Student: How does the starting design, a 71-residue minibinder, sit on its target, a phage head-tail connector protein from Lachnospiraceae?

Target sequence: MEELIDSIFSDLKTELNSELTGENDQALLLVKVRNAVDDVECVRNYQNHHTDEFKEKDLKKMKPVIKRLALYDWNTIGAEGHSSYSDNGTSRTFVSRDDILSQVIPFATVLSAQ

Starting binder: SDIEIFEQYKQYVYGSYIDLINGQISEEDFRELFEHAIEKLREKLEGSPNQEYFIRRLIFFYFFLLYLYNN

Structure prediction before any mutation:
Amino acid sequence: MEELIDSIFSDLKTELNSELTGENDQALLLVKVRNAVDDVECVRNYQNHHTDEFKEKDLKKMKPVIKRLALYDWNTIGAEGHSSYSDNGTSRTFVSRDDILSQVIPFATVLSAQ
Amino acid sequence: SDIEIFEQYKQYVYGSYIDLINGQISEEDFRELFEHAIEKLREKLEGSPNQEYFIRRLIFFYFFLLYLYNN
Repeated sequence: MEELIDSIFSDLKTELNSELTGENDQALLLVKVRNAVDDVECVRNYQNHHTDEFKEKDLKKMKPVIKRLALYDWNTIGAEGHSSYSDNGTSRTFVSRDDILSQVIPFATVLSAQ
Repeated sequence: SDIEIFEQYKQYVYGSYIDLINGQISEEDFRELFEHAIEKLREKLEGSPNQEYFIRRLIFFYFFLLYLYNN
């Protein structure tokens, strides 16, 4: 799991380049990456038959969604919860966090007699 | 009991089959999850006179499901 987190963090550092000014910004970006991985894992609804090796492989396939979610959280710092705003008579709408997460299709819940 | 342990791993293989028919995992993923289930069943039944019997049953169940998927 740390390998996936490090990979996403590295990619976003490159994409953000000069916007990351110091250790505090990098630490915050890493938090956003970890949160995005956790949220995608939660929505995916892994079941008891899914091994740790399977989960890591599966989450790697969803790297684009995880990156998009982490970047969304980064870009909305200070604007959390806003869905739109007006600027010189032009309305602008943020893509919701739930819109991004909806790309993650959950596994079926497998019920046991246990 | 040995049967209860077997039924748990049979349920795991079945859960993986549901993922497969839903198009959420590949046949390769299904095989890998099955191989893990076999390994764990063998560990849980270590020392049991019924170990090989239940291993064979789980193997047959896997190939039965795979036959259904491909036919």

Tutor: All the structures and binding outcomes here are computed, and none is measured. On the binder's first helix, Q8 touches target Q114, Q11 meets V110 and the backbone of L111, and Y12 lies against N48 and H49. The backbone of G15 hydrogen-bonds to target H49, and D19 to both H49 and H50. In the binder's loop, Q24 and I25 cover target F107. On its second helix, D29 and E32 pair with target lysines, L33 rests on H50 and F54, and H36 touches T51. This is our first reference, the best design so far, against which a variant is judged.

Student: What does the mutation D19H do to the binder?

Tutor: It makes it less likely to bind, by the model. D19 bonds to target H49 and H50 while resting against F107, but with histidine there is no reliable pose. A small carboxylate may suit those histidines better than another ring does.

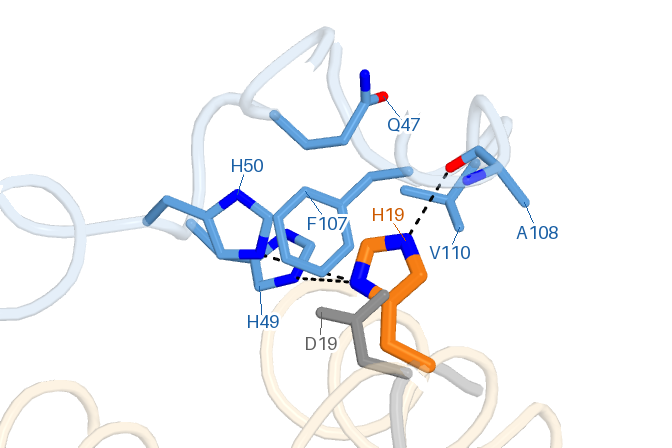
D19H near target H49, H50 and F107, with the old side chain gray, the new one orange and target residues blue. Throughout, dashed lines are the polar contacts of just the one model drawn; the description keeps to bonds found in a majority of the models.

Student: What about Q24S/E32K/L33F?

Tutor: The predicted chance of binding is about the same, so the reference stays. S24 still touches target F107 but loses the bond to the P106 backbone, K32 gives up the salt bridge with K57, and F33 adds H49 to its neighbours H50 and F54. The pose shifts: binder I18 and D19 reach target A108, while D19 releases the histidines and Y12 leaves N48. Gains and losses may cancel.

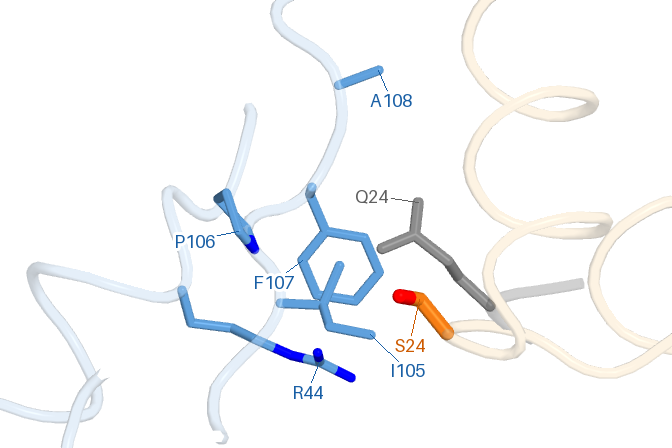
Q24S with target R44, P106 and F107.

Student: And Y12D, on the first helix?

Tutor: This variant is more likely to bind, by the model, and becomes the reference. The tyrosine lies against target N48 and H49, whereas aspartate touches only H49. An acid beside a histidine could be favorable, but the contacts alone don't explain the gain.

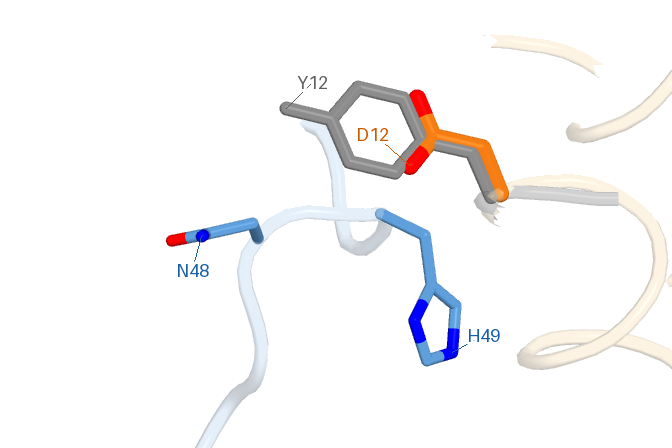
Y12D beside target N48 and H49.

Student: With D12 in place, how does D19Y fare?

Tutor: The model makes it far less likely to bind. In place of the aspartate's bonds to target H49 and H50, we get no trustworthy placement of the binder. Tyrosine removes the charge and probably crowds the space between those histidines and F107.

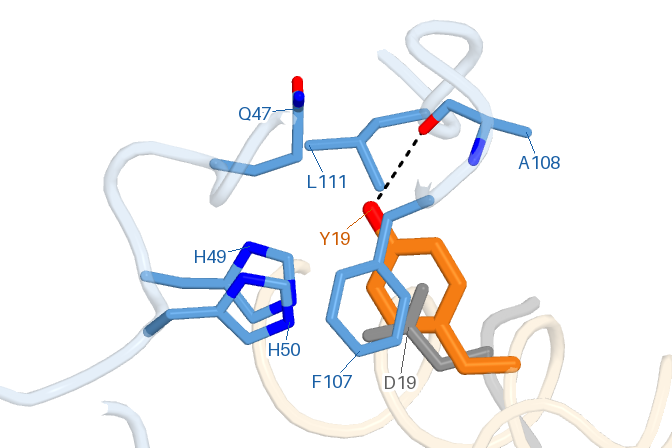
D19Y among target H49, H50 and F107.

Student: What happens with L33K on the second helix?

Tutor: Binding becomes much less likely in the prediction. L33 nestles against target H50 and F54, and the lysine variant finds no dependable pose. I infer that a charged amine is a poor partner for the greasy ring of F54, especially with target lysines close by.

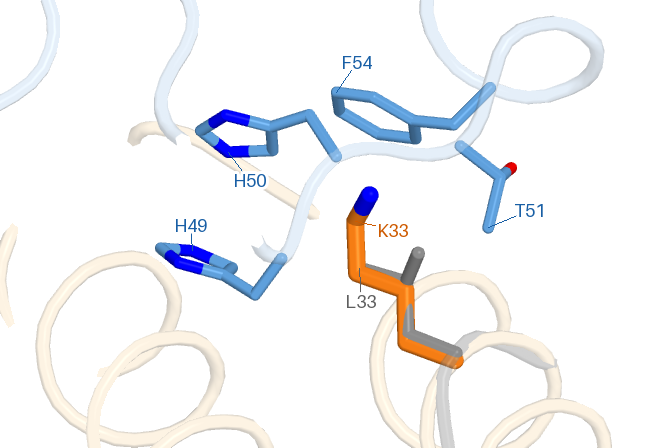
L33K, laid onto the earlier design's pose, with target H50 and F54.

Student: How about D12N/G15S/D19Q?

Tutor: By the model, that is far less likely to bind. In the reference, D12 touches target H49, G15 grazes H49 and V110, and D19 bonds to the histidines. The variant's placement is too uncertain to read contacts from. Two acids vanish and a side chain appears at position 15, so we can't single out a cause.

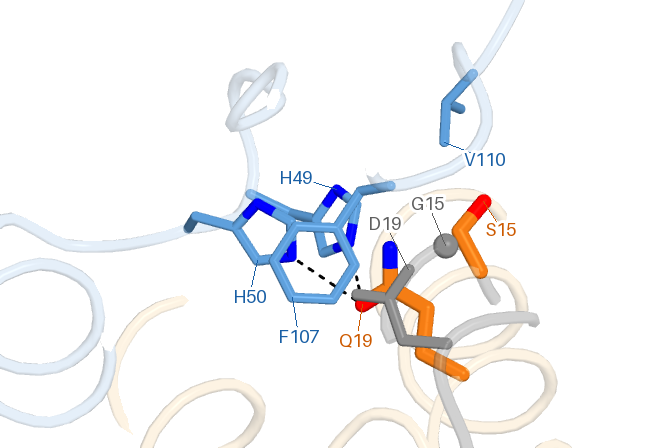
D19Q and G15S near target H49, H50, F107 and V110.

Student: And D19M?

Tutor: It is about as likely to bind as the reference, by the model, and isn't kept. The pose is different, though: M19 lies against target R44, M62 and I105, away from the aspartate's histidine partners. The flexible, nonpolar chain seems to find another site, which doesn't show that it suits the original one.

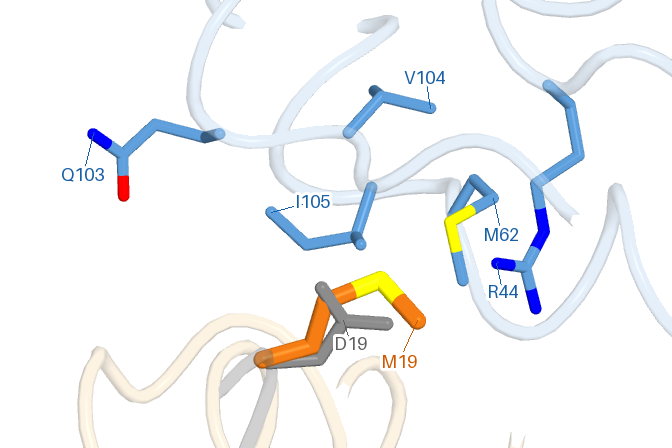
D19M with target R44, M62 and I105, the old binder laid onto the new pose.

Student: What does D19E give?

Tutor: A binder that the model finds less likely to bind. Like aspartate, E19 hydrogen-bonds to target H49 and H50 and touches F107, and it also presses against both histidines. Charge alone is apparently not enough. The extra methylene may crowd the site or cost more flexibility to hold still.

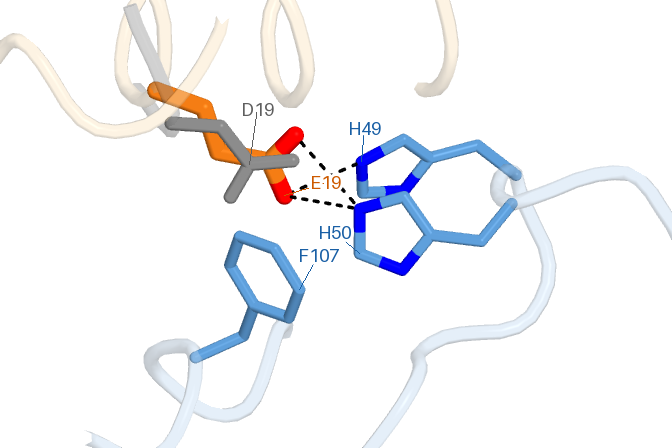
D19E with target H49, H50 and F107.

Student: What about I25V in the loop?

Tutor: The predicted likelihood of binding hardly moves, and I25 stays. Both side chains sit against target F54 and F107. Valine is shorter but still branched and nonpolar, which seems sufficient for these rings.

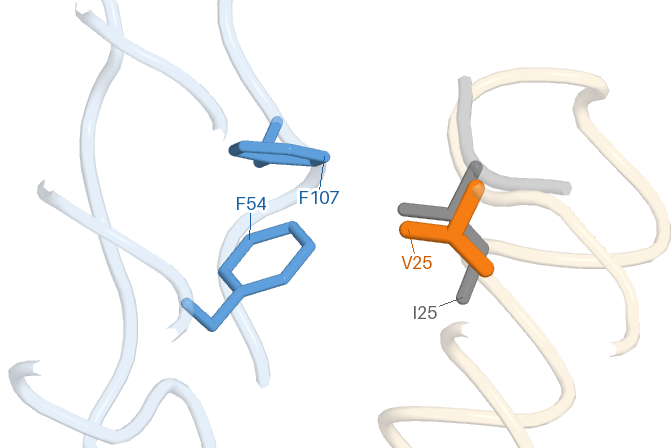
I25V beside target F54 and F107.

Student: And D12H?

Tutor: The model sees no real change in the chance of binding, so D12 remains. Histidine keeps the contact with target H49 and adds N48. That suggests a negative charge isn't essential here, and that reaching N48 is no advantage in itself.

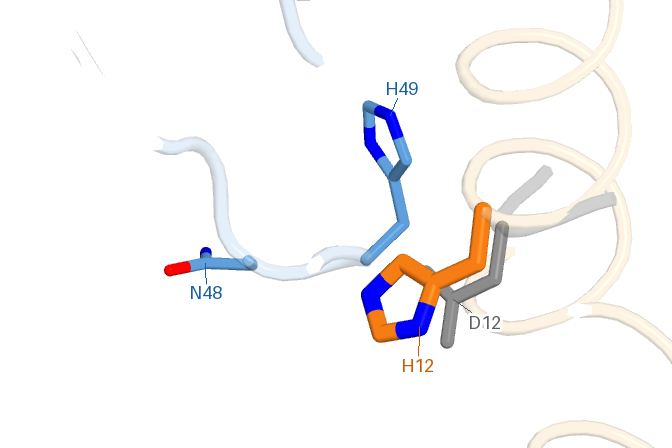
D12H next to target N48 and H49.

Student: How does D29S/E32R/L33V do?

Tutor: It comes out less likely to bind in the model. None of the new side chains keeps a lasting contact, so the salt bridges to target K57 and K61 go, along with this trio's packing against H50 and F54. Binder I25 also leaves F107, and H36 leaves T51. Binder Q11 and Y14 gain contacts around target A113, which apparently don't make up for the loosened second helix. The mutations' separate shares are unknown.

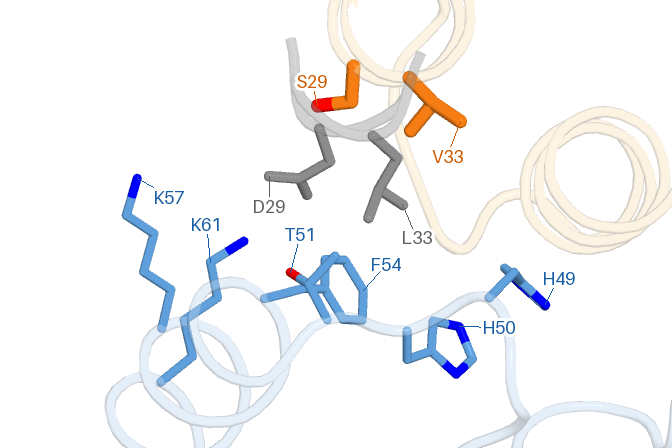
D29S and L33V with target H50, F54, K57 and K61.

Student: What is the effect of Q11N?

Tutor: It makes the design more likely to bind, by the model, and joins D12 in the new reference. With D12 present, Q11 merely rests against target S112, having lost its starting bond to the L111 backbone. N11 makes that hydrogen bond. The shorter amide probably sits at a better distance from this loop.

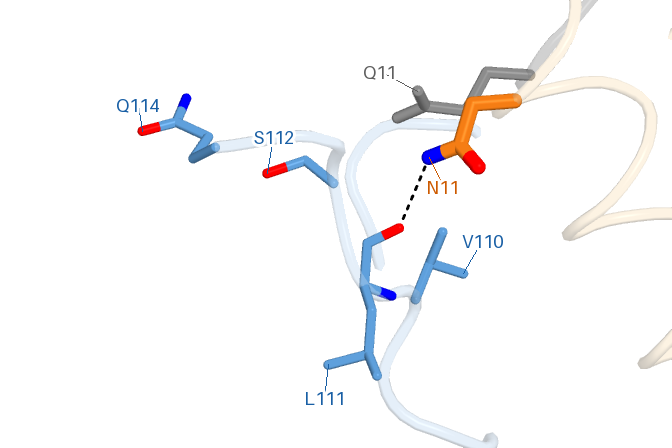
Q11N near target L111 and S112.

Student: What about Q8I/D12Y/G15A?

Tutor: The model rates this more likely to bind, and all three mutations carry forward. Neither Q8 nor I8 holds a stable contact here. The restored Y12 spans target N48, H49 and V110, where D12 touched only H49. A15 brushes A108 as well as H49 and V110, and alanine generally steadies a helix better than glycine.

Nearby, binder S16 bonds to target H49 through its side chain instead of its backbone, I18 meets A108, and D19 trades the histidines for the A108 backbone. No one mutation can take the credit. Since aspartate beat tyrosine earlier, the preference at position 12 may depend on its neighbours.

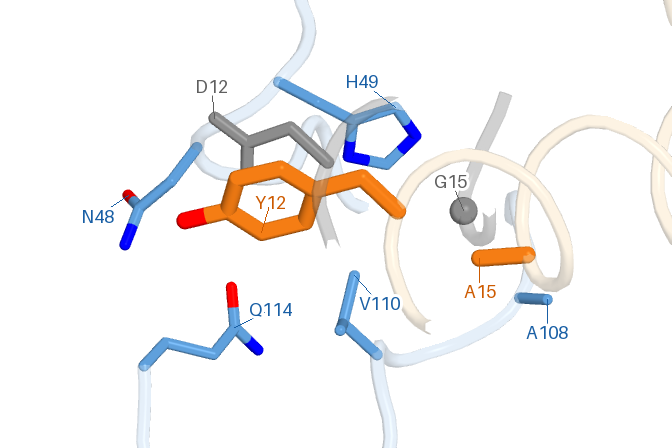
D12Y and G15A with target N48, H49, A108 and V110.

Student: And Y12R/A15R/Q24M?

Tutor: That variant is much less likely to bind, by the model. R12 keeps only target H49, while R15 leans on H49 and V110. M24 still covers I105 and F107 but lacks the hydrogen bonds that Q24 makes to R44 in the reference. Binder S16 loses H49, I18 and D19 leave A108, and D19 returns to the histidines. Bulky arginines may displace the helix, though the lost R44 bonds could matter too.

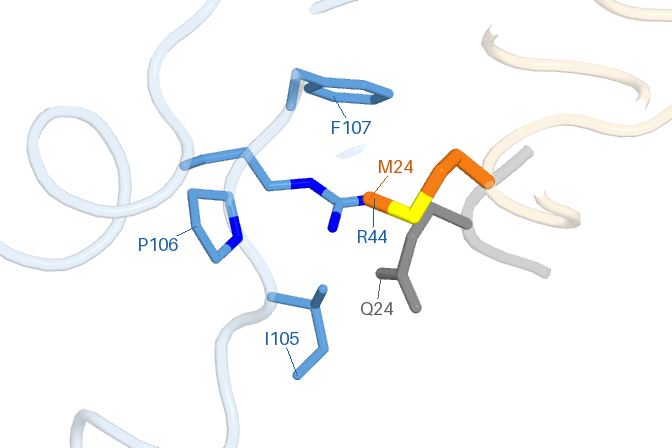
Q24M with target R44, I105 and F107.

Student: What does Y12F do alone?

Tutor: It leaves the binder far less likely to bind in the prediction. F12 retains target N48 and H49 but loses V110. Binder A15 settles against H49, S16 loses its bond there, I18 and D19 leave A108, and D19 goes back to the histidines. Only a hydroxyl is removed, so it may help seat this version of the helix, although no hydrogen bond from it is evident.

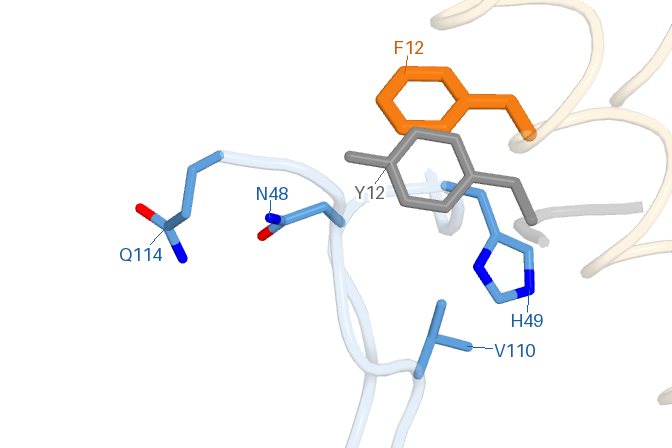
Y12F among target N48, H49 and V110.

Student: And D29Y?

Tutor: Its modelled chance of binding is far lower. D29 touches target F54 and forms salt bridges with K57 and K61, whereas the tyrosine variant has no convincing pose. Losing the charge beside those lysines is a plausible cause, as is the added bulk.

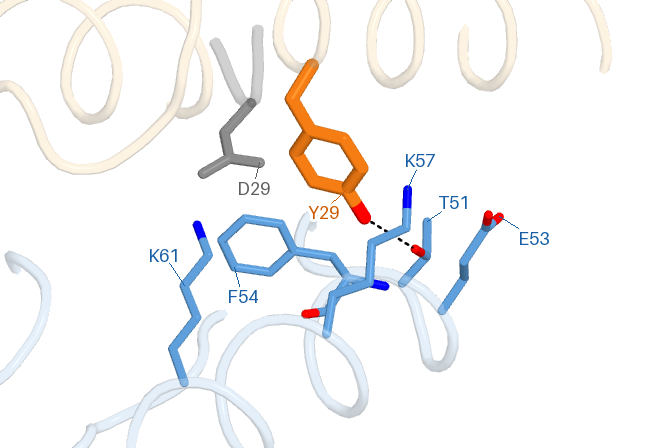
D29Y with target F54, K57 and K61.

Student: Which design comes out best overall?

Tutor: The one carrying Q8I/Q11N/G15A relative to the start, with position 12 back at tyrosine. By the model it is far more likely to bind than the starting design, and its interface is predicted with confidence.

Final binder: SDIEIFEIYKNYVYASYIDLINGQISEEDFRELFEHAIEKLREKLEGSPNQEYFIRRLIFFYFFLLYLYNN

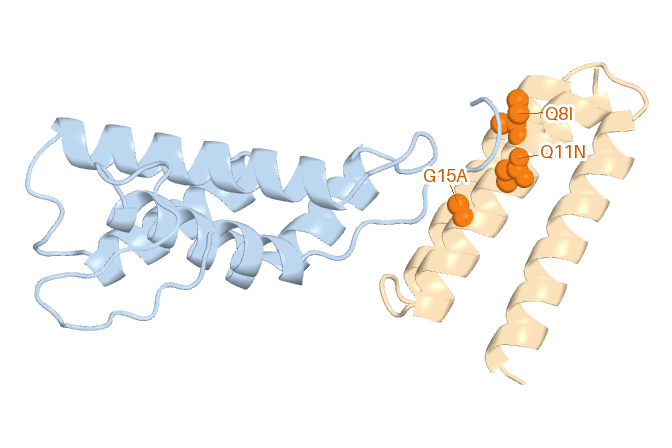
The whole final complex, with the target pale blue, the binder pale orange and side chains that differ from the start as orange spheres.

Student: So what does this target want from a binder?

Tutor: On the first helix, the predictions favor a short amide at 11, bonding to target L111 and S112. With I8 and a small A15, they favor tyrosine at 12 across N48, H49 and V110, accompanied by S16 on H49 and I18 on A108. Position 19 does best with a short acid, as only methionine matches it, and in another pose.

In the loop, the favored design has Q24 bonding to target R44 and a branched nonpolar residue at 25 against F54 and F107. The second helix pairs a nonpolar residue at 33 with target H50 and F54, and an acid at 29 with K57 and K61. The acid at 32 seems more negotiable.

The predictions argue against histidine, tyrosine or glutamate at 19, lysine at 33 and tyrosine at 29. In the final setting, they also disfavor phenylalanine at 12, and arginines at 12 and 15 combined with methionine at 24.